# Side-chain chemistry of a minibinder for an ATP synthase delta/epsilon domain

An exposed face of β-strands poses a mixed chemical problem: a binder must cover leucine, isoleucine and methionine side chains while accommodating the charges and backbone groups around them. Here that face belonged to the ATP synthase F1 complex delta/epsilon subunit N-terminal domain-containing protein from unclassified Candidatus Omnitrophota. All structures and outcomes below were computed, and none was measured experimentally.

Target sequence: MFKVTLLTPKEQLYIGLALKVILPTQEGEITILDFHQPILSRLAQGVISVDDRWLFKIKDGIAQMSGLELLGMVET

Starting 72-residue minibinder: NASATEHFDEDKLPLEEDRERVRKLRSMMKNVLRMVRDPSVSRAELVRAKEEILKFSRRLRRILEERAREAQ

Backbone model:
């Protein structure tokens, strides 16, 4: 499990633990699991999925994975 | 090329000033995580920090795209 924080400028979309997050990028979807290599990636328009349960439609954003923490900073 | 503008990987950037920009974006992202968890940080401060991340990220993408075109 890893910590997930998904934010827009004005609100917190998700704060909690996850086993799997799927992020939309221009090149396709990135699947984030425990101890995923460090990334800092631009997010494309699409859907962020948290444990195939919580779905967030986004227009744009950036994601950083480091250790056991994922931060998504997005616009919806 | 497209990879360099989609994934901000400082190891693949030839110019030190662009590597510094990636490090700054990483630092800004870590700082927002700290701010979210700190009850003493005002809502206005947090909104500004979040907006600056999005703004900086878009600018950095544009800079790196321009670099890629110049290298052609």
């Amino acid at each position: 499990m890893f910590k997930v924080t998904l934010l827009t400028p004005k609100e917190q979309l998700y704060i909690g633990l996850a086993l799997k997050v799927i992020l939309p990028t221009q090149e396709g979807e990135i699947t984030i699991l425990d101890f995923h290599q460090p990334i800092l990636s631009r997010l494309a328009q699409g859907v962020i999925s948290v444990d195939d349960r919580w779905l967030f439609k986004i227009k744009d954003g950036i994601a950083q994975m480091s250790g056991l923490e994922l931060l998504g900073m997005v616009e919806t | 090329n497209a990879s360099a503008t989609e994934h901000f990987d400082e190891d693949k950037l030839p110019l030190e000033e662009d590597r510094e920009r990636v490090r700054k974006l990483r630092s800004m992202m870590k700082n927002v995580l700290r701010m979210v968890r700190d009850p003493s940080v005002s809502r206005a401060e947090l909104v500004r920090a979040k907006e600056e991340i999005l703004k900086f990220s878009r600018r950095l993408r544009r800079i790196l795209e321009e670099r890629a075109r110049e290298a052609q």

The binder began with its N-terminal loop hydrogen-bonded, backbone to backbone, to target Leu40 and Arg42. Helix 1 laid Leu25, Met29, Leu33 and Val36 across the strands, and helix 2 reached target Pro9, Met73, Asp60 and Glu75. Each trial applied one or more swaps to the parent sequence, meaning the best design at that point.

## The N-terminal loop and the helical face

In trial 1, Glu6Trp/Lys50Leu/Arg58Tyr ranked far lower than the starting design. Binder Lys50 had hydrogen-bonded to the backbone of target Thr8 and Pro9, while Glu6 had paired with target Arg42, and Arg58 with target Asp60 and Glu75. Without these charged residues the binder sat differently, placing Trp6 against target Gln12, Leu50 among target Ile62, Gln64, Leu71 and Met73, and Tyr58 at target Glu69. The lost polar contacts may have set the original orientation.

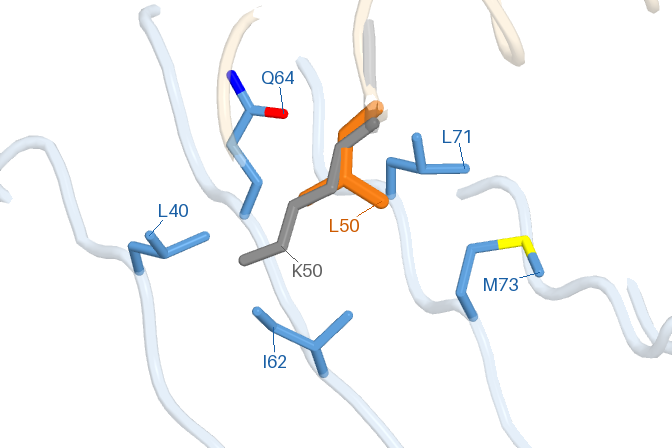
Lys50Leu near target Ile62, Gln64, Leu71 and Met73, with the old binder laid onto the new pose, the old side chain gray, the new one orange and target residues blue. In every panel, a dashed line is a polar contact in that particular model; some don't hold up in repeat predictions, and the text doesn't count them.

Trial 2, Glu6Lys/His7Tyr/Met29Ile, brought a large predicted loss. The variant could not be placed reliably on the target. In the parent sequence, Glu6 formed a salt bridge with target Arg42, His7 hydrogen-bonded to target Ser41, and Met29 rested on the strands. Charge reversal, a larger ring or β-branching could each have disturbed that fit.

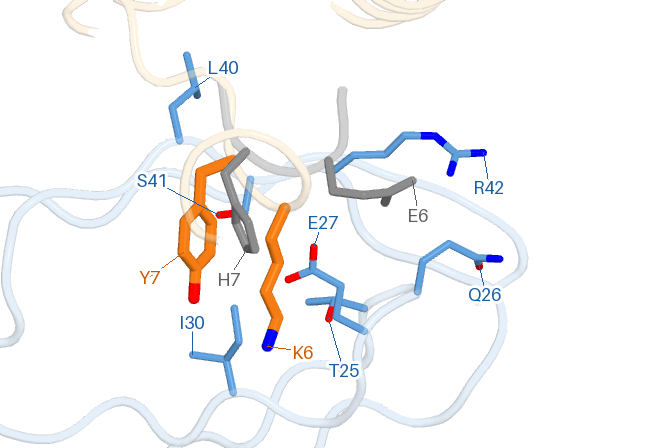
Glu6Lys and His7Tyr, laid onto the earlier pose, near target Gln26, Glu27, Ser41 and Arg42.

With Glu51Arg in trial 3, the modelled interaction got stronger, and the swap was carried forward. Both side chains lay against target Pro9, and the arginine brought a like charge near target Lys10, so local contacts did not explain the gain. Elsewhere, binder Phe8 gained packing and Ser57 a hydrogen bond with target Arg42, suggesting a small adjustment across the interface.

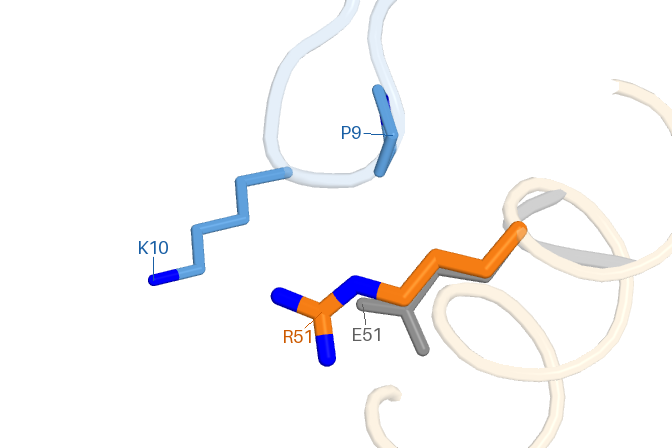
Glu51Arg beside target Pro9 and Lys10.

Lys12Leu/Ile53Val/Glu65Ile ranked far below the new parent sequence in trial 4. Binder position 53 stayed against target Met73, and positions 12 and 65 had no persistent target contact before or after. However, binder His7 lost a hydrogen bond to target Glu27, Leu33 left target Leu71, and Arg58 approached the like charge of target Arg42. New packing of binder Val32 on target Met73 apparently did not compensate.

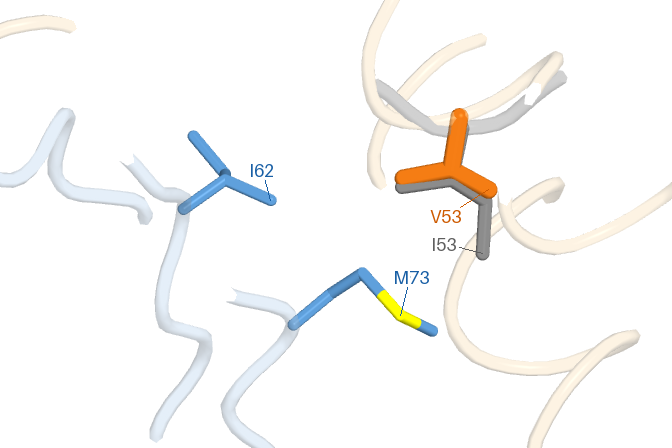
Ile53Val beside target Ile62 and Met73.

Trial 5, Glu6Gln/Val36Gln/Arg61Asp, left the ranking essentially unchanged and was not kept. Binder Asp61 replaced a like-charge contact with a salt bridge to target Arg42, and Gln36 added a hydrogen bond to target Gln12. Binder position 6, however, traded its salt bridge and backbone bond with Arg42 for a hydrogen bond to target Thr25. Gains and losses may have cancelled.

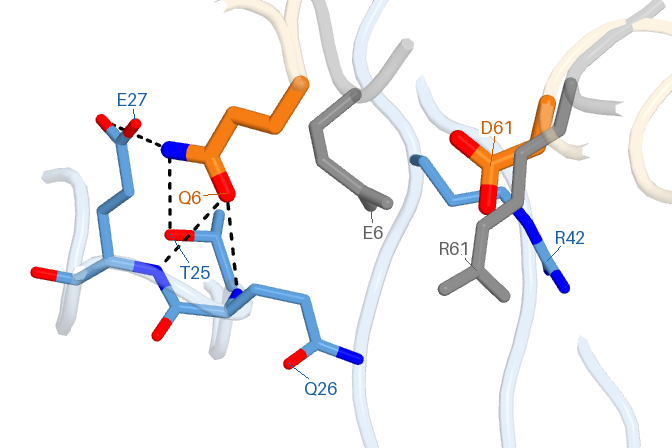
Glu6Gln and Arg61Asp with target Thr25, Gln26, Glu27 and Arg42.

In trial 6, Glu6Asp/His7Asn/Arg51Asp made the modelled interaction much weaker. Binder Glu6 had bonded to target Arg42, and His7 to target Glu27 and Ser41, whereas their smaller replacements only grazed the strand around target Leu40. Binder Asp51 still touched target Pro9, but Lys50 lost its bond to that proline's backbone. Reduced reach in the loop was a plausible cause, although inseparable from the charge reversal at position 51.

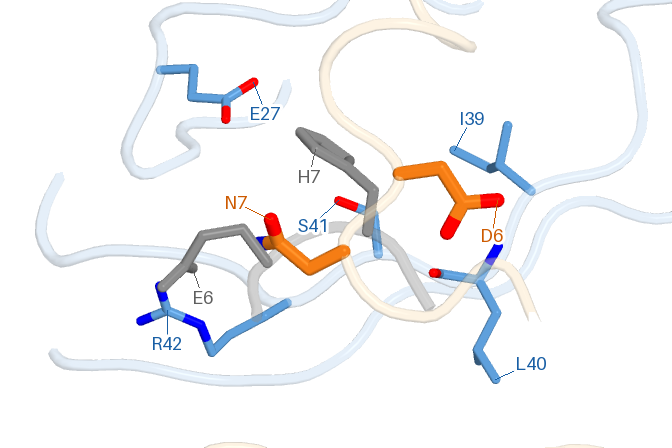
Glu6Asp and His7Asn near target Glu27, Leu40, Ser41 and Arg42, with the old binder laid onto the new pose.

## The nonpolar patch and outlying helix positions

Ala68Glu made no appreciable difference in trial 7, and the parent sequence stood. Neither residue at this position, late in helix 2, engaged the target consistently, so the added carboxylate probably faced solvent. Binder Ser57 lost its hydrogen bond to target Arg42 without evident cost.

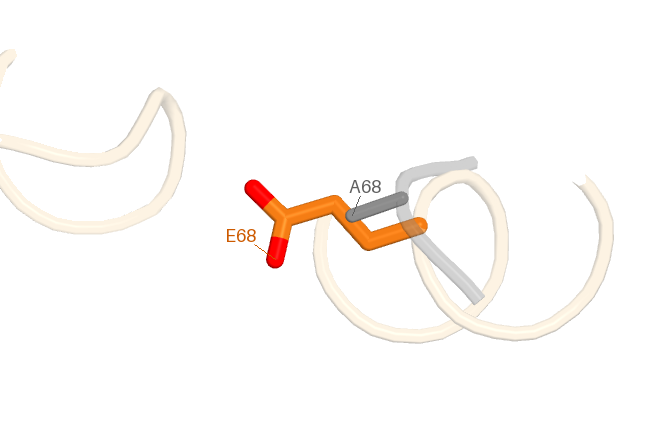
Ala68Glu, with no target residue near enough to be drawn.

In trial 8, Met29Arg alone caused a large predicted loss. Binder Met29 had fitted against target Ile62, Ala63, Gln64 and Leu71, and the arginine variant had no dependable placement. Both side chains are long and flexible, so the likely problem was the cost of burying a charged guanidinium group on a mostly nonpolar surface.

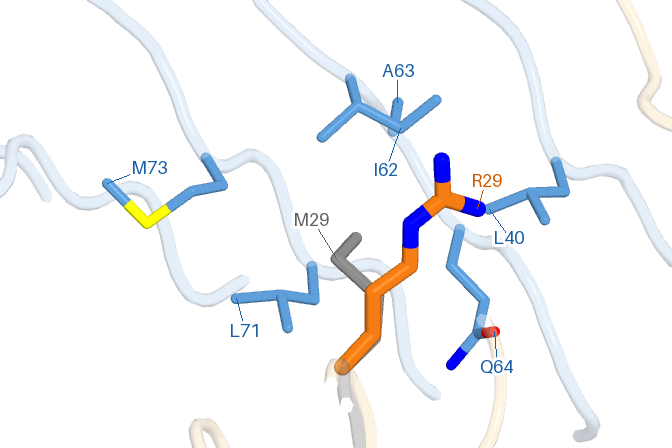
Met29Arg, laid onto the earlier pose, among target Ile62, Ala63, Gln64 and Leu71.

Asn1Lys/Leu25Val/Arg43Gln ranked lower in trial 9. Binder Leu25 had spanned target Leu40 and Ile62, but the shorter valine reached only Leu40. Binder Arg43 had hydrogen-bonded to the backbone of target Lys10, which glutamine merely brushed, and position 1 remained without a lasting contact. Binder Phe8 also lost its backbone bond to Leu40. Both thinner packing and lost hydrogen bonds may have contributed.

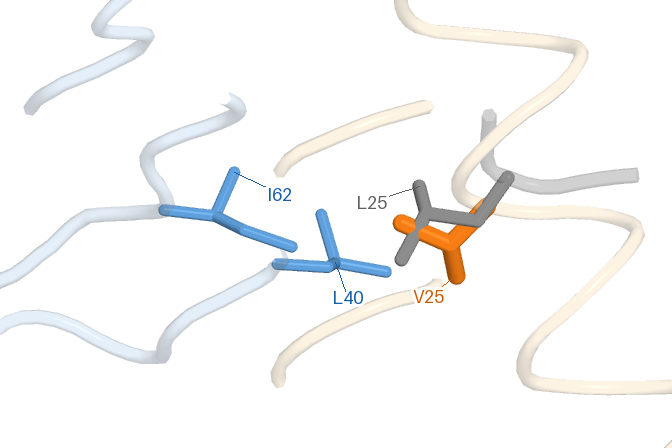
Leu25Val beside target Leu40 and Ile62.

Trial 10, Ile53Val/Glu65Ile/Ala68Glu, gave a predicted gain and became the parent sequence. The contacts offered little explanation: binder Val53 kept the packing on target Met73, positions 65 and 68 had no stable target partner, and Arg58 drew near the like charge of target Arg42. This variant differed from that of trial 4 only in retaining Lys12 and carrying Glu68. Because Ala68Glu alone had been neutral, Lys12Leu was the likelier liability there, though the swaps may not have acted independently.

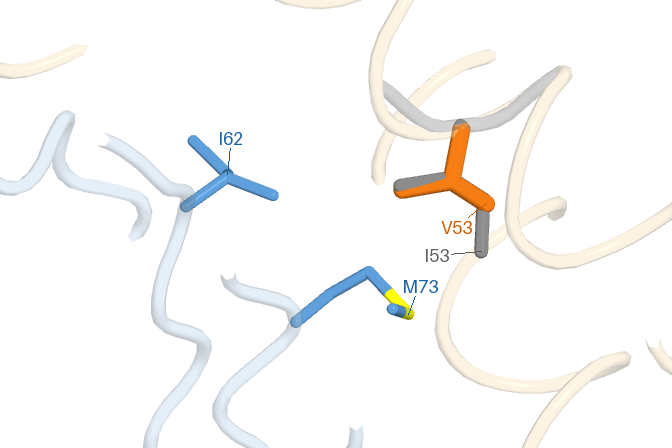
Ile53Val with target Ile62 and Met73.

## The target loops and charged rim

The modelled interaction got much weaker with Lys50Ile in trial 11. Binder Lys50 had lain against target Leu7, Pro9 and Met73 while hydrogen-bonding to the backbone of target Thr8 and Pro9. Isoleucine offers hydrocarbon but has neither lysine's reach nor its terminal amine, which may explain why no reliable pose emerged.

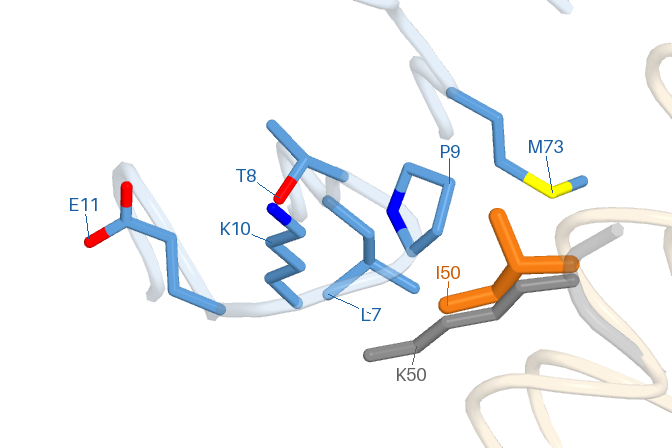
Lys50Ile near target Leu7, Thr8, Pro9 and Met73.

Trial 12, Glu6Asp/Leu33Lys/Arg61Lys, produced a predicted loss. Binder Asp6 kept the backbone bond to target Arg42, and Lys61 still leaned on that residue. Position 33 exchanged packing on target Thr5 and Leu71 for a salt bridge with target Glu69, while binder His7 lost its bond to target Glu27 and its packing on Thr25 and Ser41. The ion pair may have been poor compensation for nonpolar cover and a well-seated loop.

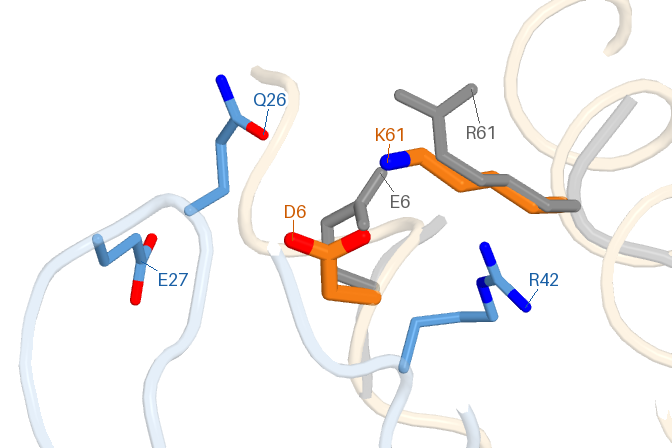
Glu6Asp and Arg61Lys near target Gln26, Glu27 and Arg42.

In trial 13, Arg37Glu ranked about level with the parent sequence and was not retained. Binder Arg37 had formed a salt bridge with target Glu69, and the glutamate paired with target Lys3 instead. This part of the rim offered partners of both signs, which probably made the reversal tolerable.

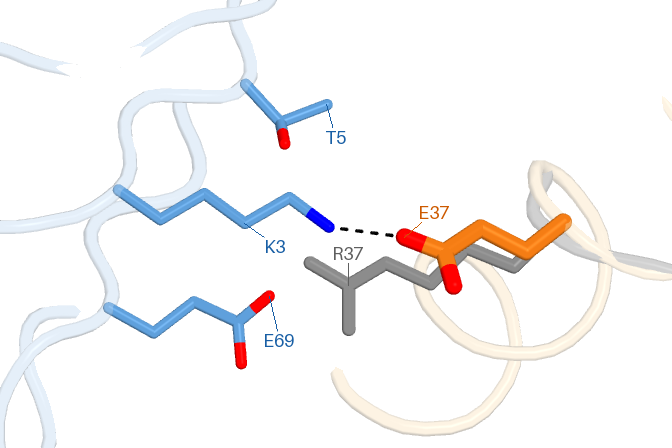
Arg37Glu with target Lys3, Thr5 and Glu69.

A large predicted loss followed Ala2Pro/His7Tyr/Val53Ile in trial 14. Binder Tyr7 rested on target Ile30 and Ser41 but lacked histidine's hydrogen bonds to target Glu27 and Ser41. Binder Pro2 only skimmed Glu27, and the restored Ile53 stayed on target Met73. The missing hydrogen bonds were the most visible explanation, although His7Tyr was not tested alone.

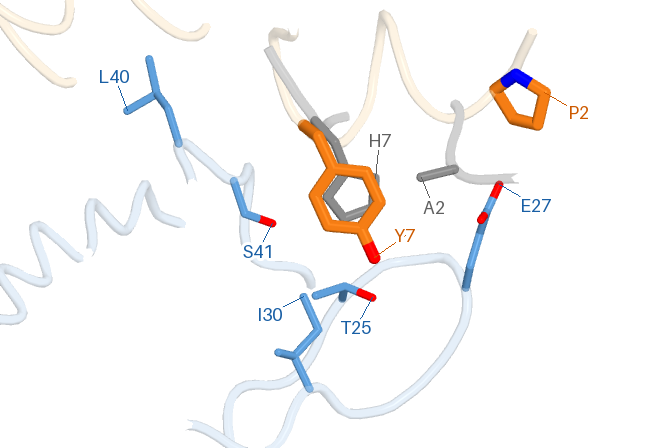
His7Tyr and Ala2Pro near target Thr25, Glu27, Ile30 and Ser41.

## The flank of helix 1

Lys30Tyr, in trial 15, yielded neither a clear predicted gain nor a loss and was not adopted. Binder Lys30 had made glancing contact with target Gln64, whereas tyrosine lay against target Ser66 and hydrogen-bonded to it. At the periphery, such a bond may do little more than replace one with water.

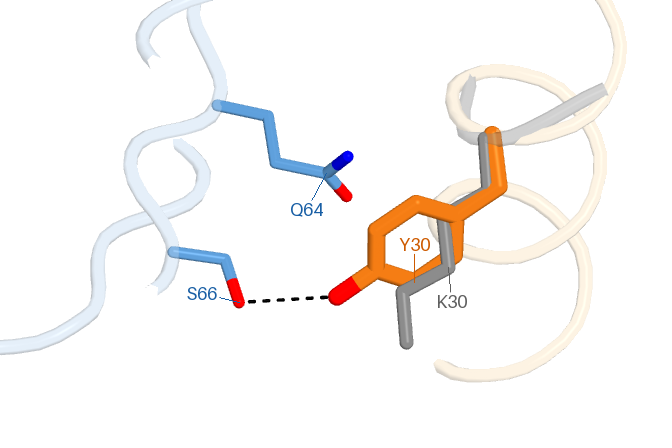
Lys30Tyr beside target Gln64 and Ser66.

The ranking held steady with Lys24Arg in trial 16, leaving the parent sequence in place. The swap preserved the positive charge at a helix 1 position where neither side chain made sustained contact with the target, consistent with the lack of effect.

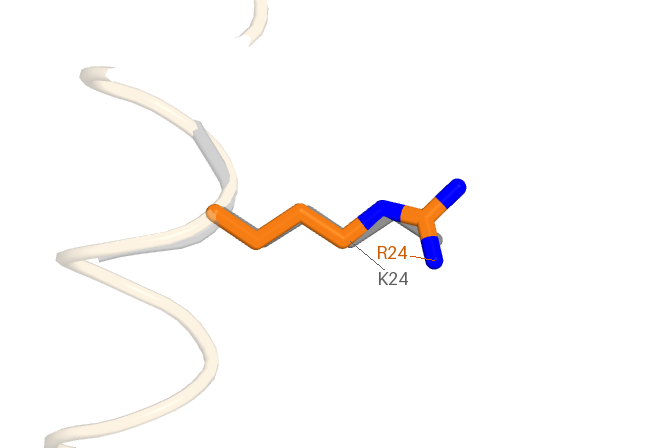
Lys24Arg, with no target residue within drawing range.

## Helix 2 and the target's proline loop

Trial 17, Val22Met/Lys50Thr/Arg58His, ranked far lower, and the complex had no well-defined arrangement. Threonine was probably too short to reproduce the bonds from binder Lys50 to the target backbone, and a mostly neutral histidine would poorly replace the salt bridges from Arg58 to target Asp60 and Glu75. Binder Val22 had only lightly touched target Leu40, and the effect of enlarging it could not be separated.

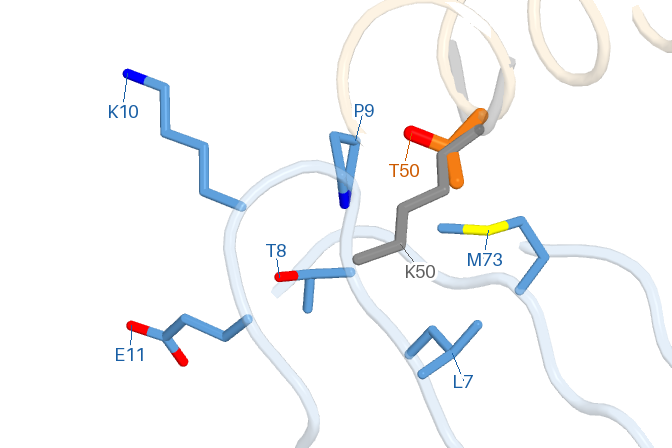
Lys50Thr, laid onto the earlier pose, near target Leu7, Thr8, Pro9 and Met73.

In trial 18, Lys50Phe greatly weakened the modelled interaction and left the binder's placement uncertain. An aromatic ring could in principle cover target Leu7, Pro9 and Met73, but it cannot donate lysine's hydrogen bonds to the loop backbone. Together with Lys50Ile, this suggested that nonpolar bulk was insufficient here.

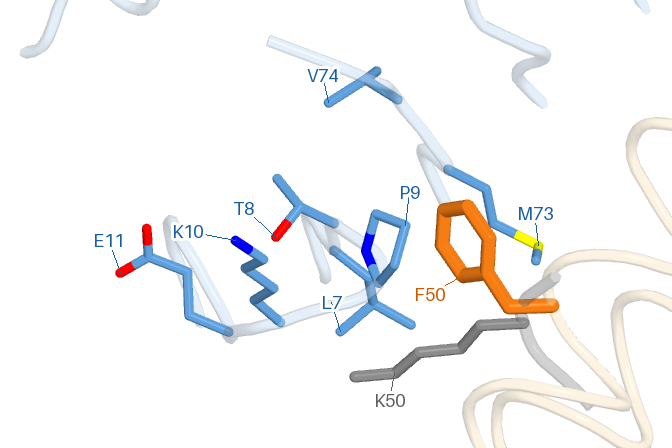
Lys50Phe near target Leu7, Thr8, Pro9, Met73 and Val74.

## The whole interface

The best design came from trial 10 and carried Glu51Arg/Ile53Val/Glu65Ile/Ala68Glu. It ranked far higher than the start, and its interface was predicted with confidence.

Final sequence: NASATEHFDEDKLPLEEDRERVRKLRSMMKNVLRMVRDPSVSRAELVRAKREVLKFSRRLRRILIEREREAQ

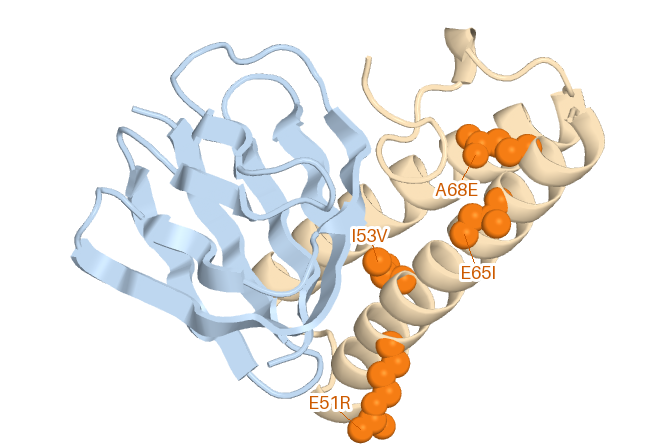
The final complex, with the target pale blue, the binder pale orange and side chains that differ from the start as orange spheres.

The predictions favored a nonpolar centre held between polar anchors. Single swaps gave the clearest evidence for lysine at binder position 50, which combined packing with hydrogen bonds to the backbone of target Thr8 and Pro9, and for uncharged methionine over arginine at position 29. Combined swaps, less conclusively, supported leucines at 25 and 33 over the strands, histidine at 7 for target Glu27 and Ser41, and arginine at 58 for target Asp60 and Glu75. Binder Glu6 and Phe8 supplied backbone pairing with target Arg42 and Leu40.

Arginine was preferred to glutamate at binder position 51, and Val53, Ile65 and Glu68 were favored as a set with Lys12 retained, for reasons the contacts left unclear. Positions 24, 30 and 37 tolerated the swaps tried. The predictions argued against a purely nonpolar side chain at 50, positive charge on the central patch and, more tentatively, shortening Leu25 or giving up the hydrogen bonds of the N-terminal loop.